Substitutions in a minibinder against a rosid ADP-ribosyl cyclase/cyclic ADP-ribose hydrolase

The target is an ADP-ribosyl cyclase/cyclic ADP-ribose hydrolase from rosids, or possibly one domain of it.

Target sequence: MTTASQMNRSWKYDAFLSFRGEDTRDRFTGHLENALLRKGIYHFKDDKGLKKGEEIHPALVKAIEESRFSLVVFSRNYAASIWCLNELVKIIECKQSRGQIIKPIFYDVEPSEVRNQNGFYGDALSKQEQEFKHNMEKVKKWREALTEAGNLSGWTIAG

Starting binder sequence: SLREEYLRSNATIAVAMIDFVRKTSGLSKEEKLRALEEIAAEIRANPELTPEVKAALLQRVRDAMDEVRQ

Backbone model:
């Protein structure tokens, strides 16, 4: 049994918000942010696309680690972004190492598409495999993170 | 506490979903009503919500449906 006090001493944010801006920024994510603000839930989101090479940006890693929980908005093109996939891998690692809670939100996608990498997620991961054949271990980690996240209890919404 | 923030965020997600469907220009009236019914079903089935929170959220869905019908 892990107590909340163990986690609270390092928290800077209540929630880390992981999303594909291309799919969501002007619609659902705006409503989510407004609702979080009205309830006093202090969140981090990466508006600026902290994207460098094949590795997650240190500032983003820190924001994930300093968040009490993560909200992950899975949308049609989420897995087409290696930056979103790298975020997800780190979020899953924080769940395992720090006990961070993850709440997925399946926006216009089925949980099974995420879990099994079918449909648009299947197409995206096939493309990633082609582009990252020099580092298939990274692709394996992306698939494992998607599978784990797709099995978590979450919310589904039609876009 | 972490649990309190998580429970608030869970209900907050439902609120955001209801408000999004109510206000979006991307769905017809019939599509909005169906989406709101689906959200209500998710609220009813969610084991992480208390009966009191479910009742409040379901009332918000009903209010949104009434607004959409107008």
């Amino acid at each position: 049994m892990t107590t909340a006090s163990q986690m609270n001493r390092s928290w800077k944010y209540d929630a880390f918000l992981s999303f594909r801006g291309e799919d969501t920024r002007d619609r659902f994510t705006g409503h989510l942010e407004n609702a979080l603000l009205r309830k006093g839930i202090y969140h981090f989101k990466d508006d600026k696309g902290l994207k460098k090479g094949e590795e997650i940006h240190p500032a983003l890693v820190k924001a994930i680690e300093e968040s009490r929980f993560s909200l992950v908005v899975f949308s049609r093109n989420y897995a087409a972004s290696i930056w979103c996939l790298n975020e997800l891998v780190k979020i899953i690692e924080c769940k395992q190492s720090r006990g961070q809670i993850i709440k997925p939100i399946f926006y216009d996608v089925e949980p099974s598409e995420v879990r099994n990498q079918n449909g648009f997620y299947g197409d995206a991961l096939s493309k990633q495999e082609q582009e990252f054949k020099h580092n298939m271990e990274k692709v394996k980690k992306w698939r494992e993170a998607l599978t784990e996240a797709g099995n978590l209890s979450g919310w589904t919404i039609a876009g | 506490s972490l649990r309190e923030e998580y429970l608030r965020s869970n209900a907050t997600i439902a609120v955001a979903m209801i408000d999004f469907v109510r206000k979006t220009s991307g769905l017809s009236k019939e599509e909005k009503l169906r989406a709101l019914e689906e959200i209500a079903a998710e609220i009813r089935a969610n084991p992480e919500l208390t009966p009191e929170v479910k009742a409040a959220l379901l009332q918000r869905v009903r209010d949104a449906m009434d607004e959409v019908r107008q």

Every structure and every effect on binding described here comes from computation, not from experiment.

1. With Ala16→Leu, in its first helix, the binder may well bind the target less avidly, the prediction suggests. In the starting design, our initial reference, this alanine rests against the target's Leu32. The candidate cannot be placed reliably on the target, so its contacts are unknown, but leucine plausibly needs more room than the site offers. The reference keeps alanine.

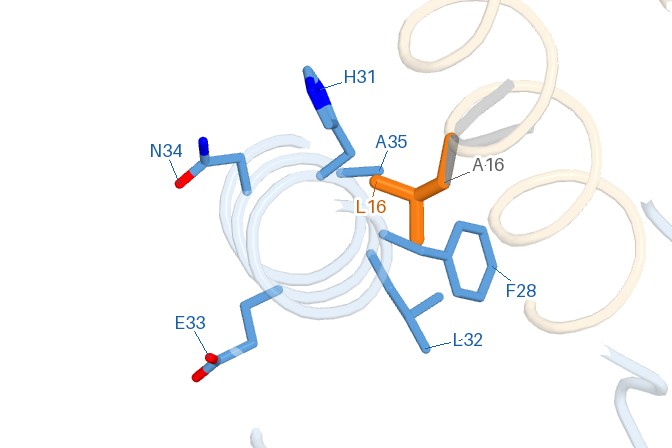
Ala16→Leu laid onto the earlier design's pose near target Phe28, His31, Leu32 and Ala35, with the old side chain gray, the new one orange and target residues blue. Throughout, dashed lines are the polar contacts of just the one model drawn; the discussion ignores those that don't recur across predictions.

2. Carrying Phe20→Tyr, in the binder's first helix, the modelled complex appears more stable than the reference. Both rings lie against target Arg27, Phe28, His31, Tyr107 and Ile157. Tyrosine adds hydrogen bonds to the target's Tyr107 and Gly159 backbone, so the gain probably comes from a hydroxyl that finds polar partners while the ring keeps its packing. This candidate becomes the reference.

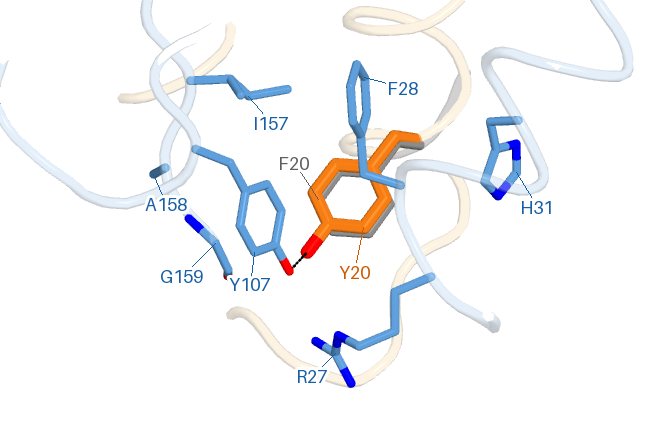
Phe20→Tyr among target Arg27, Phe28, His31, Tyr107, Ile157 and Gly159.

3. With Asp19→Thr, in the first helix, the binder's predicted association with the target seems to hold. Aspartate forms a salt bridge with target Arg38, whereas threonine leans on target His31. Binder Arg60 also ceases to sit near the like charge of target Arg38, so the loss of an attraction may be offset by new packing and less repulsion. Aspartate stays.

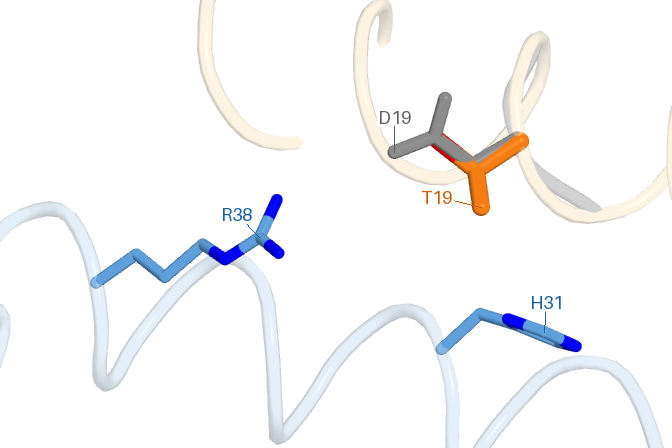
Asp19→Thr beside target His31 and Arg38.

4. According to the prediction, the Asn10→Glu candidate binds the target much as the reference does. Either side chain at this first-helix position touches and hydrogen-bonds to target Trp155. Glutamate adds a salt bridge to target Lys103, but binder Glu48 loses its own, which suggests that the lysine merely changes partners. Binder Leu27 gains contact with target Gly159, while binder Leu2 leaves target Arg68 and Ile101. The substitution is not kept.

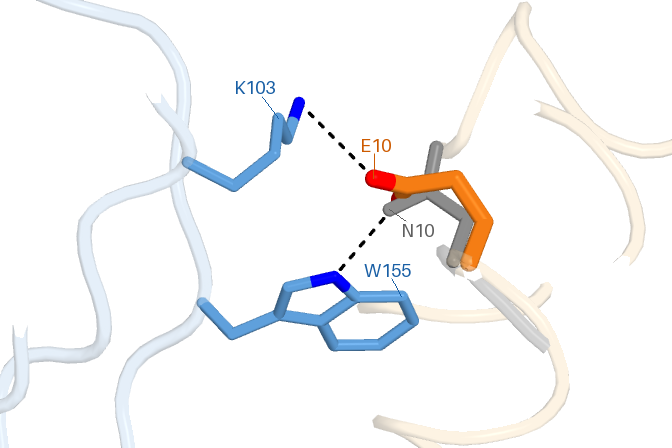
Asn10→Glu with target Lys103 and Trp155.

5. With Tyr6→Ile, in the first helix, the binder is predicted to bind the target far more avidly. Tyrosine contacts target Ile101 and Lys103 and hydrogen-bonds to the latter. Isoleucine retains only the Ile101 contact, and binder Leu2 loses touch with target Arg68. A compact aliphatic group may suit this hydrophobic neighbour better than a bulky phenol, but the contacts alone do not explain so large a gain. This candidate is the new reference.

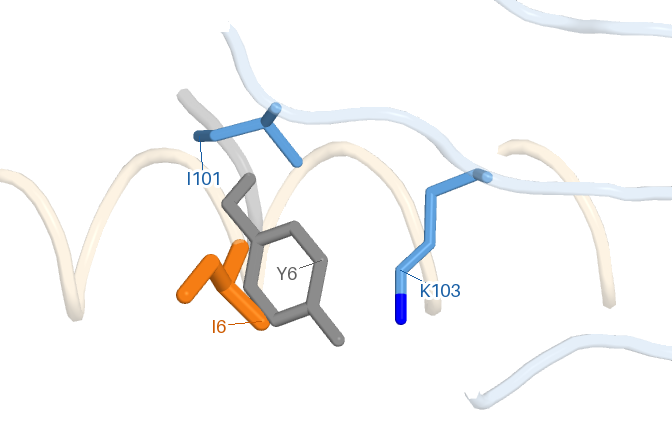
Tyr6→Ile next to target Ile101 and Lys103.

6. Carrying Arg8→Lys, in the binder's first helix, the computed complex appears about as stable as the reference. Arginine lies against target Ile41. Lysine preserves that contact and the positive charge, and also touches target Lys39 and hydrogen-bonds to its backbone. Such a bond may be worth little if it only replaces bonds to water. Arginine is retained.

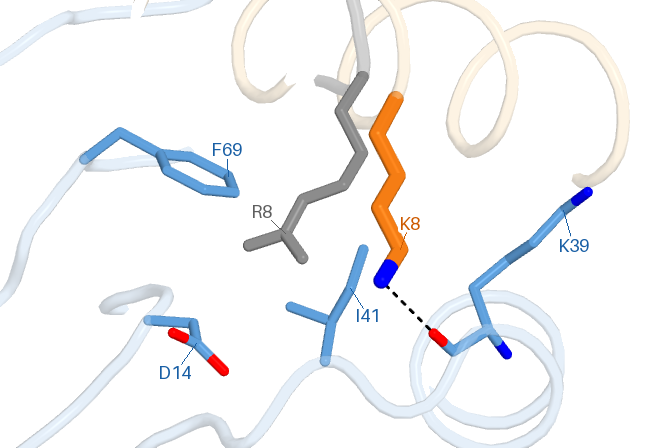
Arg8→Lys near target Asp14, Lys39, Ile41 and Phe69.

7. With Thr12→Gln, in the first helix, the binder's modelled association with the target seems to deteriorate sharply. Threonine nestles among target Ala35, Leu36 and Ile41. Glutamine only grazes Leu36, and binder Arg8 loses its hold on target Ile41. The likely reading is that this nonpolar patch fits a short, branched side chain much better than a long one ending in a polar amide. The reference is unchanged.

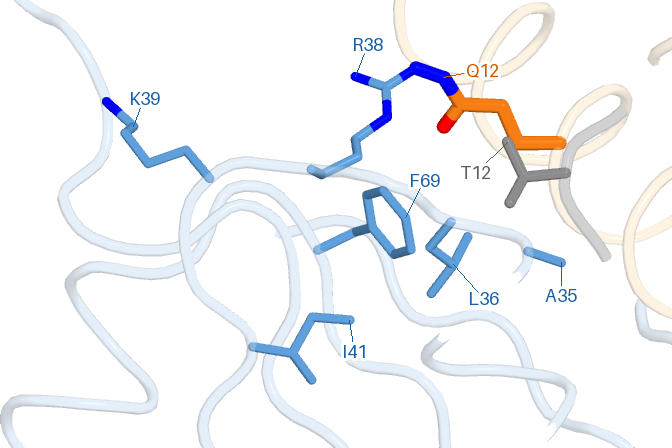
Thr12→Gln among target Ala35, Leu36, Lys39 and Ile41.

8. According to the prediction, the Asn46→Trp candidate binds the target far worse than the reference. Asparagine, in a binder loop, just brushes target Trp155, while tryptophan presses against both Gly154 and Trp155 of the target. The added contacts do not account for the loss, although the large indole might strain the loop or crowd its neighbours. Asparagine stays.

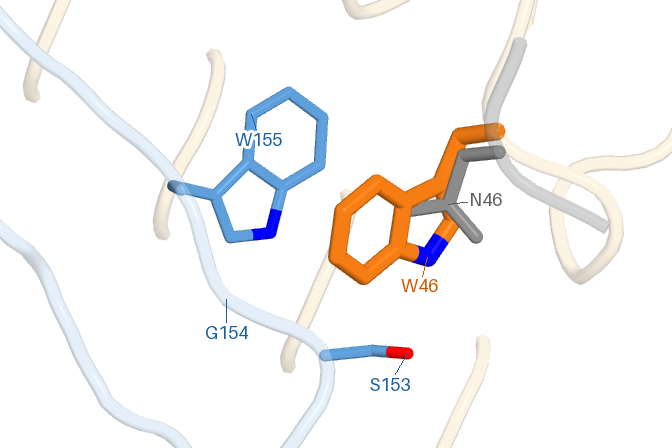
Asn46→Trp beside target Ser153, Gly154 and Trp155.

9. With Ala16→Val, the binder may well bind the target far less avidly, by the computed estimate. Valine still meets target Leu32, but other contacts along the first helix disappear: binder Ile6 with target Ile101, binder Lys23 with target His31, and the salt bridge from binder Asp19 to target Arg38. Taken with the leucine result, this suggests that extra bulk here stops the helix from seating closely. Alanine is kept.

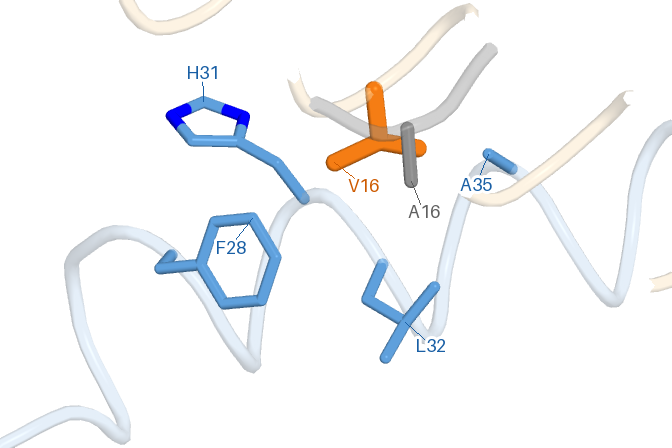
Ala16→Val facing target Phe28, His31, Leu32 and Ala35.

10. Carrying Glu42→Gln, in the binder's second helix, the predicted complex appears more stable than the reference. Both residues lie against target Trp155 and Thr156 and hydrogen-bond to the Thr156 backbone, so the contacts offer no explanation. One possibility is that a neutral amide costs less to withdraw from water than a carboxylate does. Glutamine is carried forward in the new reference.

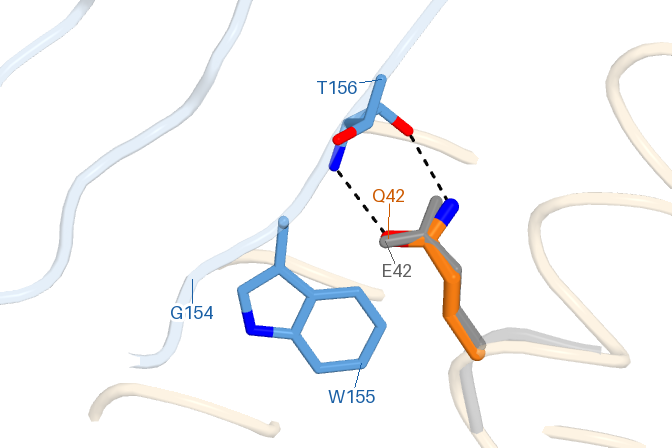
Glu42→Gln alongside target Gly154, Trp155 and Thr156.

11. With Asp19→Thr, now made in the updated reference, the binder's computed association with the target seems to hold. In this model aspartate only skims target His31, and threonine makes glancing contact with target His31 and Arg38. Binder Arg60 again ends up clear of target Arg38. Neither side chain at position 19 appears to contribute much, and aspartate remains.

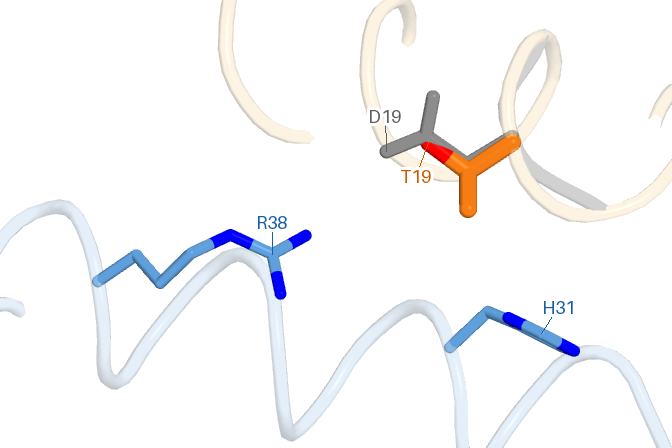
Asp19→Thr with target His31 and Arg38.

12. According to the prediction, the Tyr20→Arg candidate binds the target about as well as the reference. Arginine keeps the packing against target Phe28, His31 and Tyr107, and the hydrogen bond to Tyr107. It bonds to the target backbone at Arg27 instead of Gly159, and both it and binder Val21 lose contact with target Ile157. Its flat, hydrogen-bonding guanidinium group may stand in for much of the phenol. The reference keeps tyrosine.

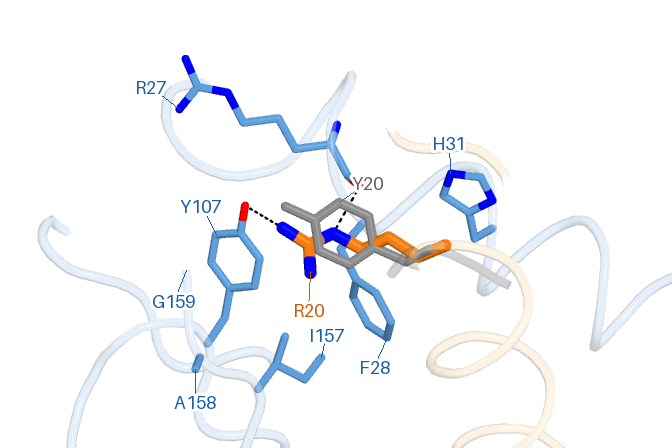
Tyr20→Arg among target Arg27, Phe28, His31, Tyr107, Ile157 and Gly159.

13. With Met17→Phe, in the first helix, the binder is expected to bind the target far less avidly. Methionine fits among target Phe28, Trp155 and Ile157. Phenylalanine reaches these as well as target Ile105 and Thr156, while binder Val21 parts from target Ile157. A rigid ring may crowd a space to which flexible methionine can adapt, so touching more residues need not mean fitting better. Methionine stays.

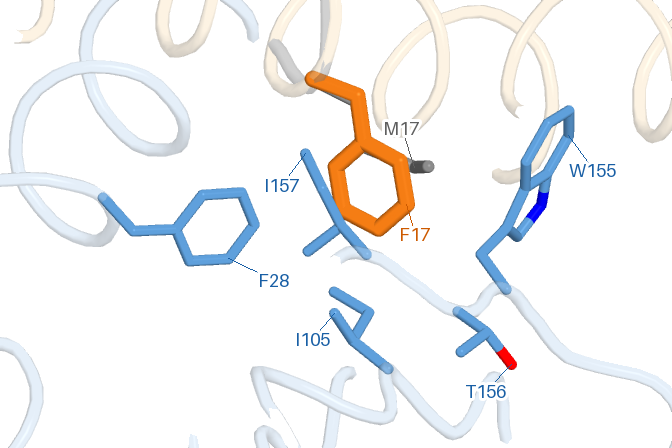
Met17→Phe amid target Phe28, Ile105, Trp155, Thr156 and Ile157.

14. Carrying Arg60→Leu, in the binder's third helix, the modelled complex appears as stable as the reference. Arginine sits near the like charge of target Arg38, whereas leucine has no consistent target contact. Binder Asp19 gains a hydrogen bond to target His31, and binder Val21 loses target Ile157. Either the repulsion is mild or these changes cancel. The substitution is set aside.

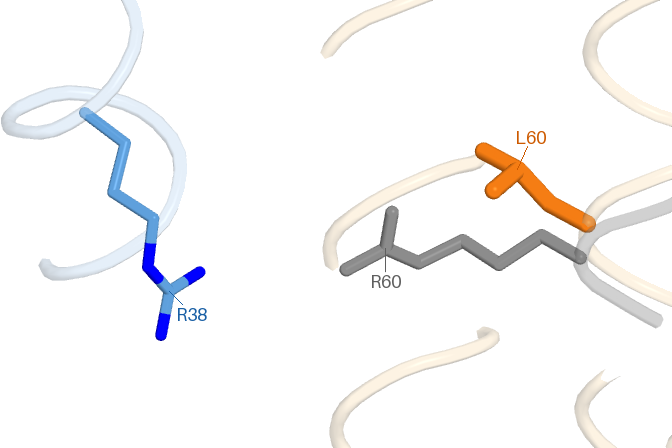
Arg60→Leu near target Arg38.

15. With Ser9→Ile, in the first helix, the binder's predicted association with the target seems to improve. Serine touches target Phe69, while isoleucine spans both Phe69 and target Ile41. Binder Ile6 now reaches target Phe69 too, though binder Glu5 loses its packing against target Arg68. Replacing a small polar group with a larger hydrocarbon probably covers this hydrophobic surface more fully. The candidate becomes the reference.

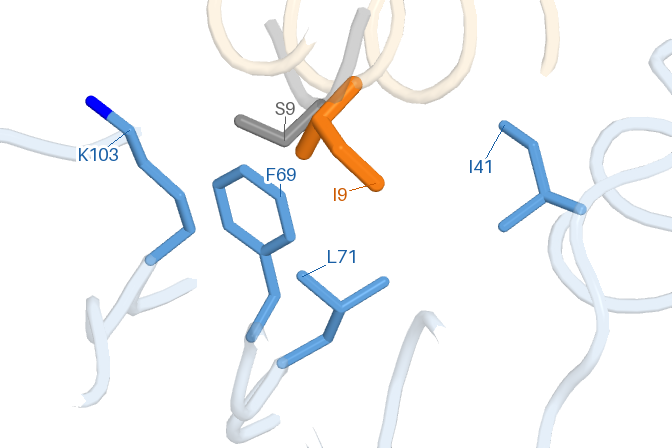
Ser9→Ile near target Ile41, Phe69, Leu71 and Lys103.

16. According to the prediction, the Leu58→Glu candidate binds the target essentially no differently from the reference. Neither residue at this third-helix position makes lasting contact with the target, which is presumably why even a switch from hydrophobic to charged has so little effect. Leucine is retained.

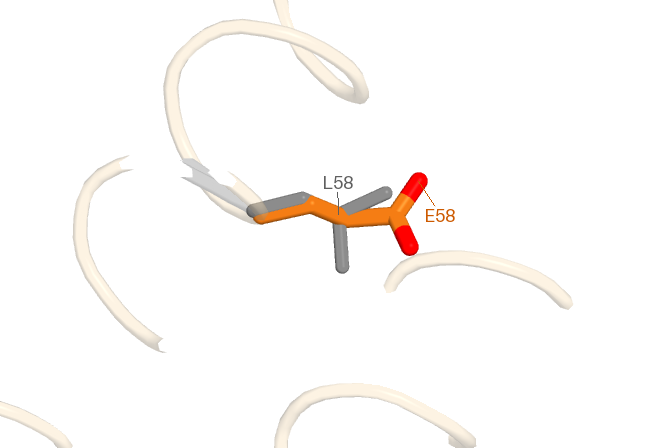
Leu58→Glu, with no target residue close enough to be drawn.

17. With Lys23→Arg, in the first helix, the binder may well bind the target just as before, judging by the model. Both side chains rest against target His31. They are similarly long and positively charged, and arginine finds no additional partner, so they seem interchangeable here. Lysine stays.

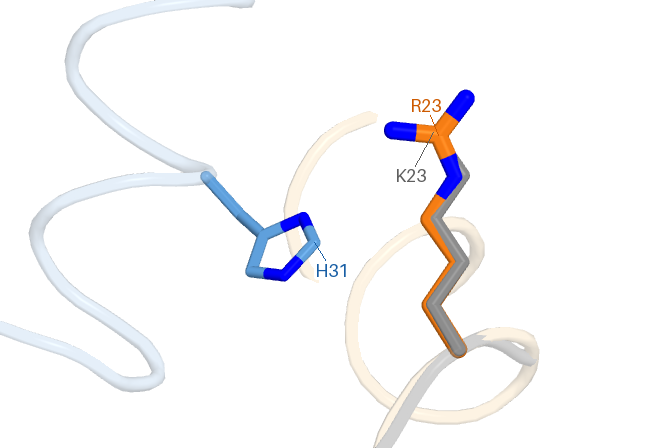
Lys23→Arg beside target His31.

The best design overall is candidate 15, which carries Tyr6→Ile/Ser9→Ile/Phe20→Tyr/Glu42→Gln and is predicted to bind far better than the starting design.

Final binder sequence: SLREEILRINATIAVAMIDYVRKTSGLSKEEKLRALEEIAAQIRANPELTPEVKAALLQRVRDAMDEVRQ

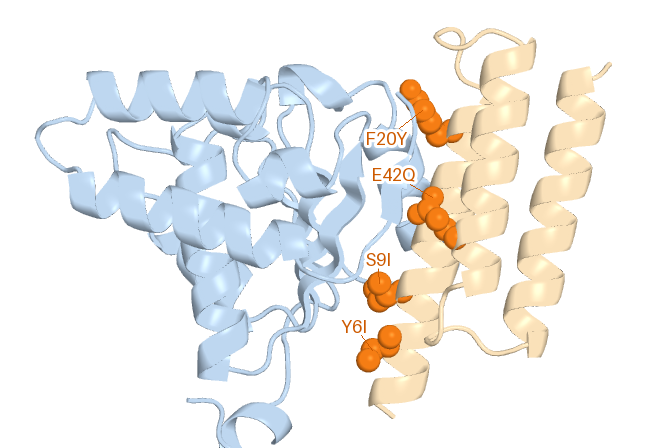
The whole final complex, with the target pale blue, the binder pale orange and the side chains that differ from the start as orange spheres.

Against this target, the predictions favor a binder whose first helix carries most of the interface, with side chains closely matched to the available space. At binder positions 6 and 9 they favor isoleucine, covering the hydrophobic surface of target Ile41, Phe69 and Ile101. The middle of the helix does best with short, branched Thr12 by target Leu36, tiny Ala16 by target Leu32, and flexible Met17 among target Phe28, Trp155 and Ile157. Binder position 20 suits a side chain that both packs and hydrogen-bonds around target Tyr107, as tyrosine and arginine do.

In the final model, target Trp155 is surrounded by binder Asn10, Ile13, Ala14 and Met17, together with Gln42 and Ile43 from the second helix. Neutral glutamine is favored over glutamate at position 42, while positions 13, 14 and 43 are untested. The substitutions tried at binder positions 8, 10, 19, 23, 58 and 60 make little predicted difference, even when they add a hydrogen bond or rearrange a salt bridge.

What the predictions disfavor is added bulk where the fit already seems close: glutamine at binder position 12, valine or leucine at 16, phenylalanine at 17 and tryptophan at loop position 46, even though the last two touch more of the target.